Shaping an antibody interface against the molybdopterin synthase sulfur carrier subunit

This site on the bacterial molybdopterin synthase sulfur carrier subunit posed a mixed chemical problem. Its largely helical surface combined aromatic rings, which suit burial, with acidic and basic side chains, which need water or a polar partner.

Target sequence: MGPAPTITIHVPGPLRTYCAGAAQLSISAHTVRAALEDLEWSQSALYRNVCDETGTLRRHLNVFVNADNVRDLDGIDTTLTPGDVLTILPAVSGG

Starting antibody Fv: VH: QVQLVQSGAEVKKPGASVKVSCKASGYTFTDRIMHWVRQAPGQGLEWMGYIRPKSGTTKYNEKFRGKATMTSDTSASTAYMELSSLRSDDTAVYYCARTGERGNFLAYWGQGTTVTVSS VL: DIVMTQSPSTLSASVGDRVTITCKASQDIIKMLAWYQQKPGKAPKLLISDASKLQSGVPSRFSGSGSGTEFTLTISSLQPDDFATYFCQQDFTGPLTFGQGTKLEIK

Here is the predicted structure of the unmutated complex.
């Protein structure tokens, strides 16, 4: 396996307090799952607000790889490439 | 009961390497990150890095990149940390430690492995 | 990296004293702070997580408080078993960092 690609995570405004106000984070991960697992360690406060106790993305949040919702890809097992952007967004209730 | 049992004390010469083991019991080894922390004589605690046994993924404190190599053997429920090119300032107690249910507080600690590097 | 600074470095006290140890973080860590006790030759023991959450089996004379950048560990009535070194540690972001320690000694 080659080195994990460096990707950017875009953090929505309401969650930025949990990563010292950062709008973006840079991490290296092969998949969305690995990126979330990295947050559990590297950004523990943010992770607690993105994932639940089982490591599942909280149901009121969506995650995009570039323009694509991971639901339309391989879910959290979606593979990442260098320069990919992971965007965390609130899901719209009622839909 | 969660238990972390580490390998015994080591005395090494400069330039050698050492591999410390940490055998886990009382939980599913692949479910939790294993951290490594060092403590030089009379000094405080320094986080060295971790391994996630399920995937083999590691993260290192930049200070220890190239010095420490963390691996695991899931069939033996054992984490390992190898230190290479030992120097006298690598003399320390090395701990493995596991987090609690959530967060990165270290709820479970091994007994420590003393590594002494001397001529 | 977040720098954790403890004060004092050494504290001399008598049994029965009220003791306070301070930990300052180099940036806002909300309440993502733990306290550990370490006795000579032993591994650290987790006392408090999330600034104030007392761990199971830890005597109630131990308490933690604070948020943001300043945190305290208080021992309300010092017992002989409490002479040890105390470390704070942040878990807001990696790398995990510890304070330099406070050695609590018998006066």

All structures and binding effects here are computed estimates that experiments would have to confirm. Antibody residues are marked VH or VL, target residues carry no prefix, and numbering runs sequentially along each chain. The parent is the best design at each point.

Due to VL D50->S in CDR-L2, the predicted interaction was undermined. The aspartate had formed a salt bridge with target R48, which a neutral serine cannot do. The mutant could not be placed reliably on the target, so blaming the lost charge is an inference. The parent stayed.

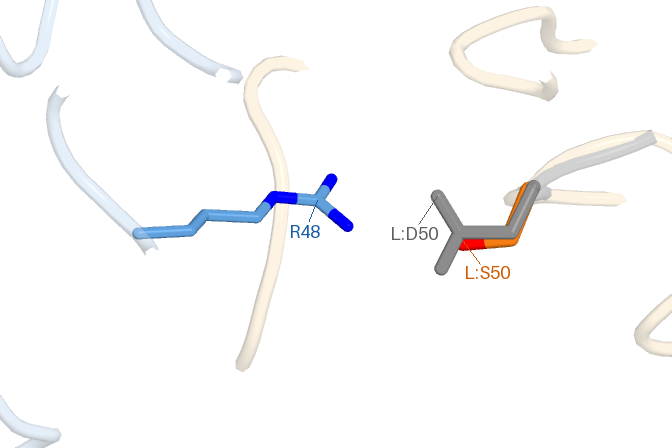
VL D50->S near target R48, overlaid on the parent's pose, with the old side chain gray, the new one orange and the target blue. Throughout, dashed lines are the polar contacts of just the one model drawn; the text goes by what most predictions agree on, which may be fewer bonds.

If VH E101->R was made in CDR-H3, the antibody was expected to bind about equally well. The glutamate had lacked a steady partner, whereas arginine formed a salt bridge with target E53. However, VL D91 lost its bridge to R48, perhaps cancelling the gain, and the parent was retained.

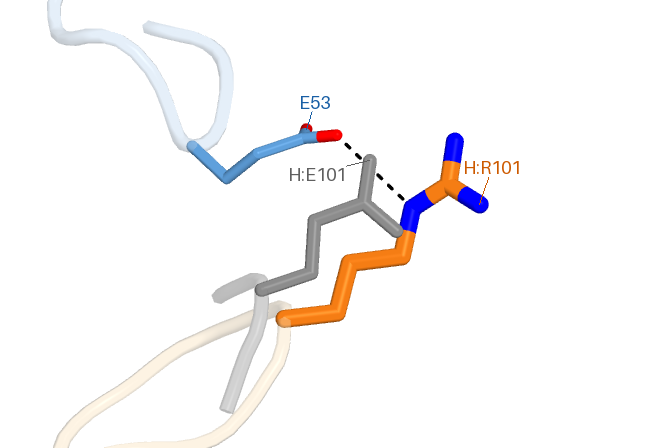
VH E101->R beside target E53, with the parent overlaid on the mutant's pose.

With VL I30->Q in place in CDR-L1, modelled binding was weaker than for the parent. Isoleucine had rested against target Y18. No dependable pose emerged, but a polar amide probably suited that ring less well than a branched hydrocarbon. The change was dropped.

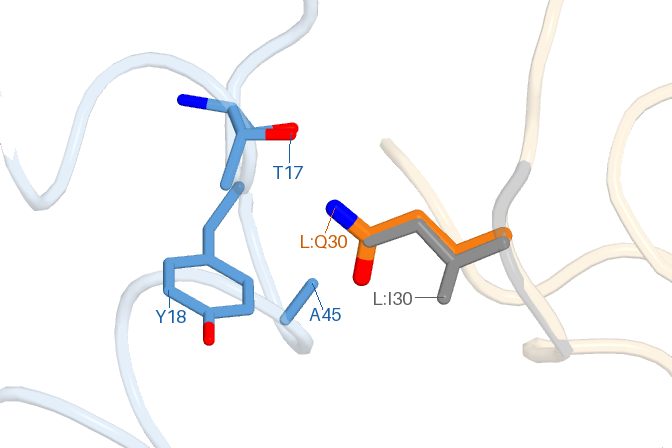
VL I30->Q on the parent's pose, near target T17, Y18 and A45.

The mutant combining VH G103->E in CDR-H3 with VL F92->I and VL L96->I in CDR-L3 lost much predicted strength against the parent. The glycine had grazed target S44 and R48, and the leucine had leaned on W41. The phenylalanine had covered Y18, A20 and A45, with a backbone hydrogen bond to S44. Crowding or lost aromatic packing could have contributed, but the new pose was uncertain and no change was isolated. None was kept.

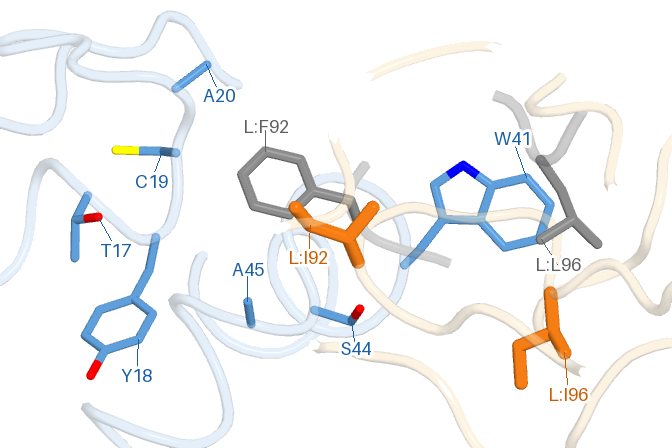
VL F92->I and VL L96->I among target Y18, A20, W41, S44 and A45.

Due to VH K54->S in CDR-H2, the computed interaction was reinforced. Neither lysine nor serine touched the target consistently, so the contacts did not explain the gain. This mutant became the parent.

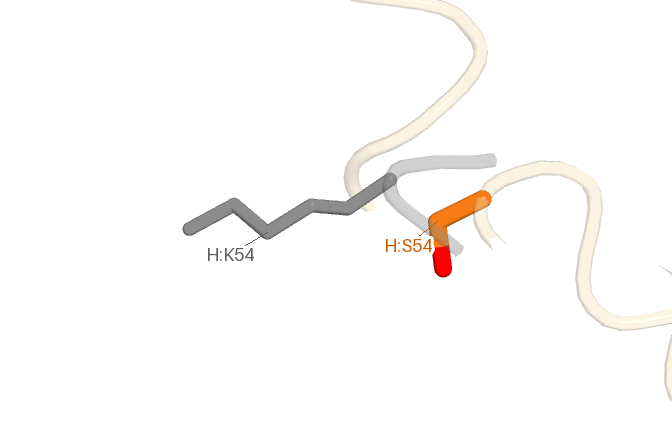
VH K54->S, with no target residue near enough to be drawn.

If VH R52->N, VH R102->E and VL P95->F were made together, the antibody was predicted to bind far worse. In CDR-H2, VH R52 had held target E37 through a salt bridge, packing and a hydrogen bond to its backbone. VH R102 had sat near the like-charged R48, and VL P95 had brushed W41. Short, neutral asparagine could not preserve the salt bridge, although with combined changes and no trustworthy pose, the cause remained open. The parent stood.

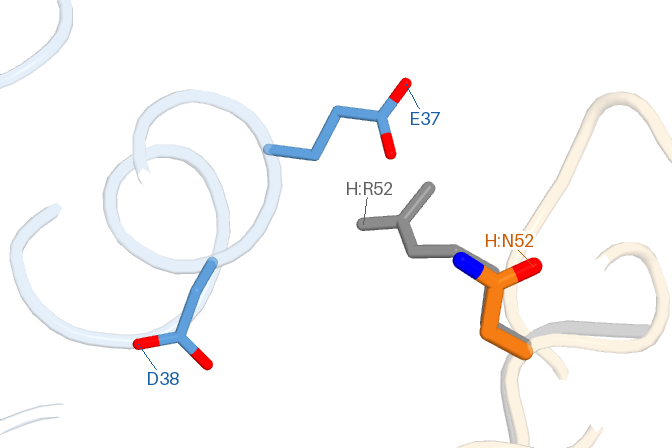
VH R52->N on the parent's pose, beside target E37 and D38.

With VH F105->Q in CDR-H3, predicted binding was weaker than for the parent. Both side chains only skimmed target R48, but VL D91 lost a hydrogen bond to S44. A hydrophobic residue here may have supported the neighbouring loops. Glutamine was not adopted.

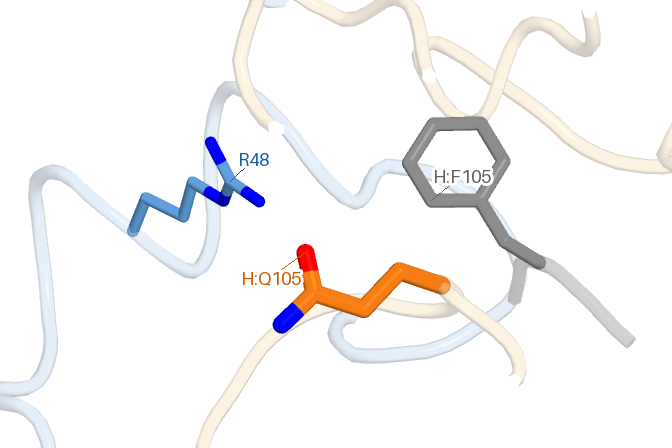
VH F105->Q near target R48.

The interaction made by the VL T93->Q mutant gained modelled strength over the parent. This CDR-L3 threonine had hydrogen-bonded to the backbone of target S42. Glutamine instead hydrogen-bonded to Q43 and lay against it, suggesting that its longer reach was useful. The mutant became the parent.

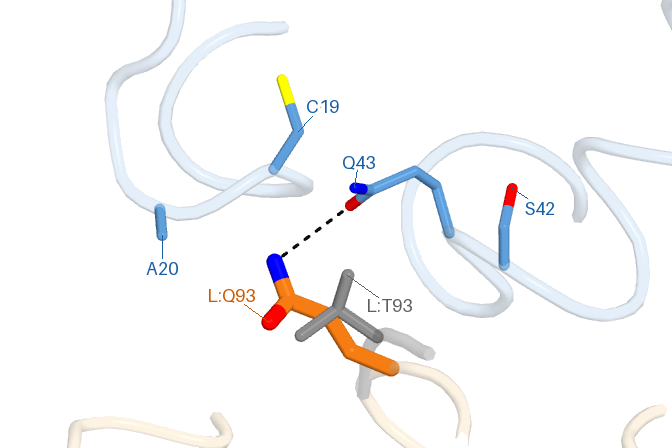
VL T93->Q with target C19, A20, S42 and Q43.

Due to VH R52->Y, VL D91->L and VL Q93->S together, the predicted interaction was severely undermined. The arginine had formed salt bridges with target E37 and E40, the aspartate had hydrogen-bonded to S44, and the glutamine had engaged Q43. Each replacement removed charge or reach, but their separate costs were unknown and the mutant's placement was unreliable. All were discarded.

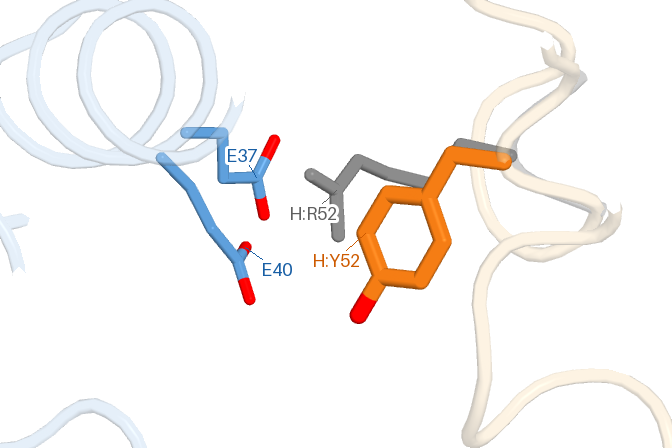
VH R52->Y on the parent's pose, beside target E37 and E40.

If VL L96->P was made in CDR-L3, the antibody was expected to bind about as well as before. In this parent the leucine had no lasting target contact, and proline only grazed W41, so little seemed to be at stake locally. VH R102 also stopped packing against R48. The parent was kept.

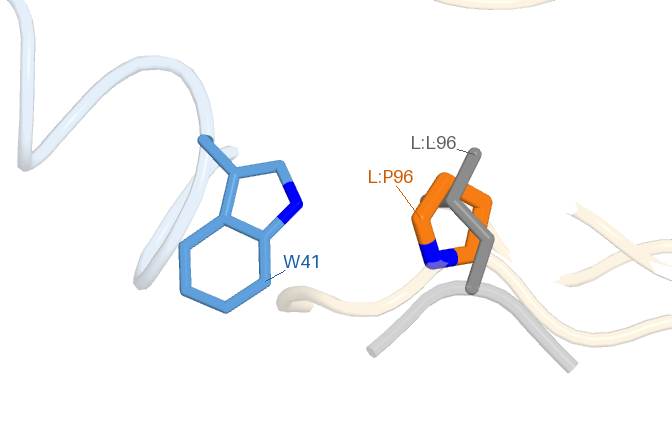
VL L96->P near target W41.

With VH I33->M in CDR-H1, plus VH G100->I and VH E101->R in CDR-H3, computed binding was stronger than for the parent. None of the old residues had held a steady contact. Methionine now reached target E40, arginine packed and formed a salt bridge with E53, and the new isoleucine found no regular partner. VL F92 lost a backbone hydrogen bond with A45. Arginine alone had made little difference in an earlier parent, so the credit belonged to the combination, which was carried forward.

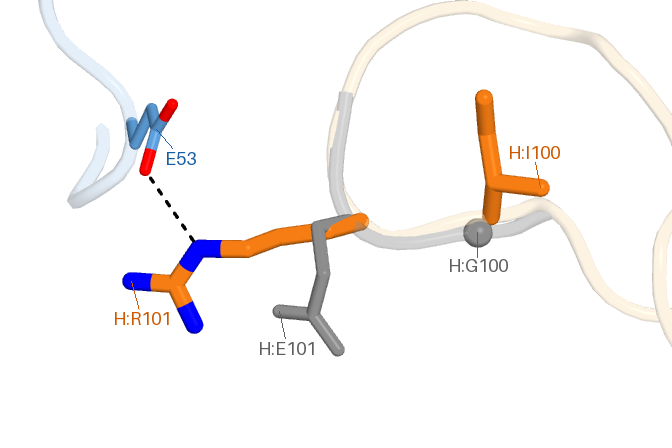
VH E101->R and VH G100->I near target E53.

The mutant carrying VH R102->K and VL G94->V lost a great deal of predicted strength against the parent. Arginine had hydrogen-bonded to the backbones of target R48 and C51 and packed against R48 and E53. The CDR-L3 glycine had bonded backbone to backbone with W41 and S42. Lysine offers fewer hydrogen-bonding options, and valine may have obstructed that close approach, but without a credible pose both explanations were tentative. Neither change was kept.

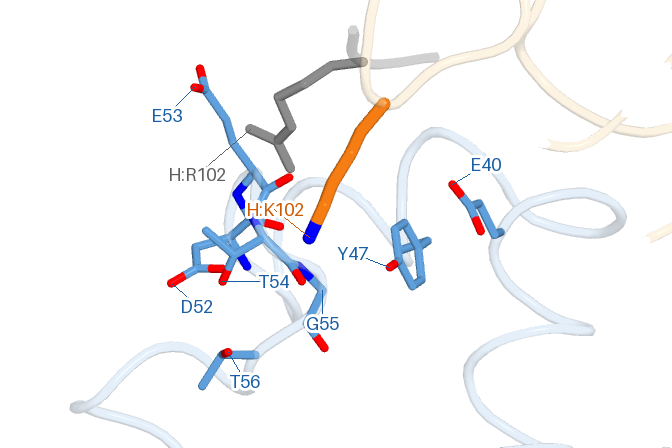
VH R102->K on the parent's pose, near target E40, Y47, D52 and E53.

Due to VH Y50->R in CDR-H2, the modelled interaction was greatly undermined. Tyrosine had packed against target W41, whereas arginine scarcely reached E37. VL F92 regained its backbone bond with A45, but VH R52 lost its hydrogen bond to the E37 backbone, VL Q93 its bond to Q43, and VL M32 its packing with S44. Extra positive charge was apparently a poor substitute for the ring, and the parent remained.

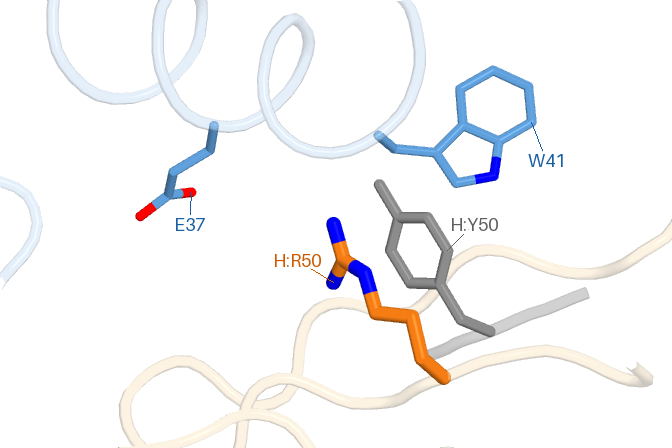
VH Y50->R beside target E37 and W41.

If VH R102->P and VH F105->L were made in CDR-H3, the antibody was predicted to bind better. Proline gave up arginine's hydrogen bonds but packed against target Y47 and E53, without placing positive charge near R48 and R58. Leucine lost phenylalanine's faint contact with R48. Nearby, the VH G103 backbone bonded to E40, and VH N104 moved its hydrogen bond from the backbone of E40 to that of W41, against which it also packed. VL M32 lost packing with S44, and VL D91 a hydrogen bond to it. Reduced repulsion and a reshaped loop may explain the pair's gain. This mutant became the parent.

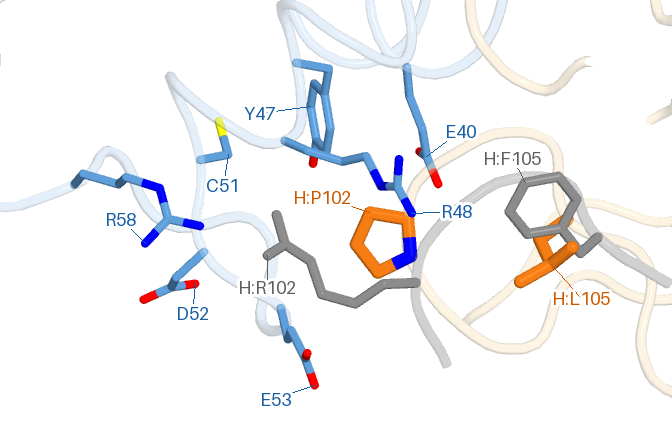
VH R102->P and VH F105->L among target E40, Y47, R48, E53 and R58.

With VH P102->L in place, predicted binding was weaker than for the parent. Leucine still met target Y47 and E53 and added D52, so contacts alone did not explain the decline. Proline's constrained backbone may have mattered more than extra surface, and proline was retained.

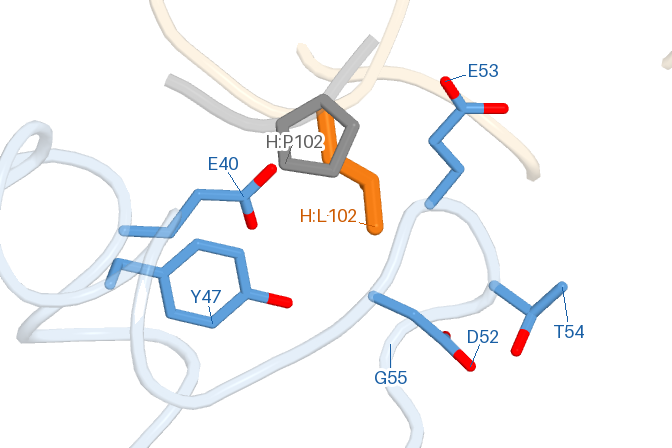
VH P102->L near target Y47, D52 and E53.

The best design therefore carried VH I33->M, VH K54->S, VH G100->I, VH E101->R, VH R102->P, VH F105->L and VL T93->Q. It had a confidently modelled interface and was predicted to bind far better than the starting antibody.

Final sequence: VH: QVQLVQSGAEVKKPGASVKVSCKASGYTFTDRMMHWVRQAPGQGLEWMGYIRPSSGTTKYNEKFRGKATMTSDTSASTAYMELSSLRSDDTAVYYCARTIRPGNLLAYWGQGTTVTVSS VL: DIVMTQSPSTLSASVGDRVTITCKASQDIIKMLAWYQQKPGKAPKLLISDASKLQSGVPSRFSGSGSGTEFTLTISSLQPDDFATYFCQQDFQGPLTFGQGTKLEIK

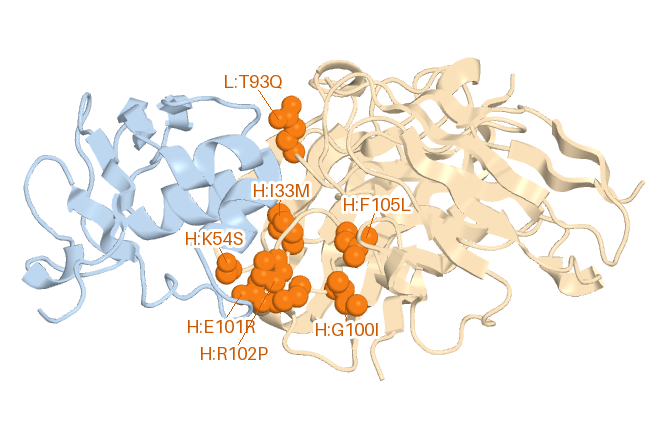
The whole final complex, with the target pale blue, the antibody pale orange and side chains that differ from the start as orange spheres.

Overall, the predictions favored aromatic and hydrophobic cover for the target's rings. VH W47, VH Y50 and VL P95 helped enclose W41, while VL I30 and VL F92 covered Y18. Around these they favored matched charges, with VH R52 facing E37 and E40, VH K59 facing D38, and VL D50 facing R48. Glycines at VH 103 and VL 94, along with VH N104 and VL D91, supplied hydrogen bonds along the stretch from E40 to S44.

The predictions also preferred proline to leucine at VH 102, a nonpolar residue at VH 105, and VH M33, VH I100 and VH R101 as a group. Serine at VH 54 and glutamine at VL 93 helped, although neither held a steady contact in the final model. They argued against making the ring-covering residues polar or removing the charged partners and, less certainly because those changes came in combinations, against enlarging the glycines at VH 103 and VL 94.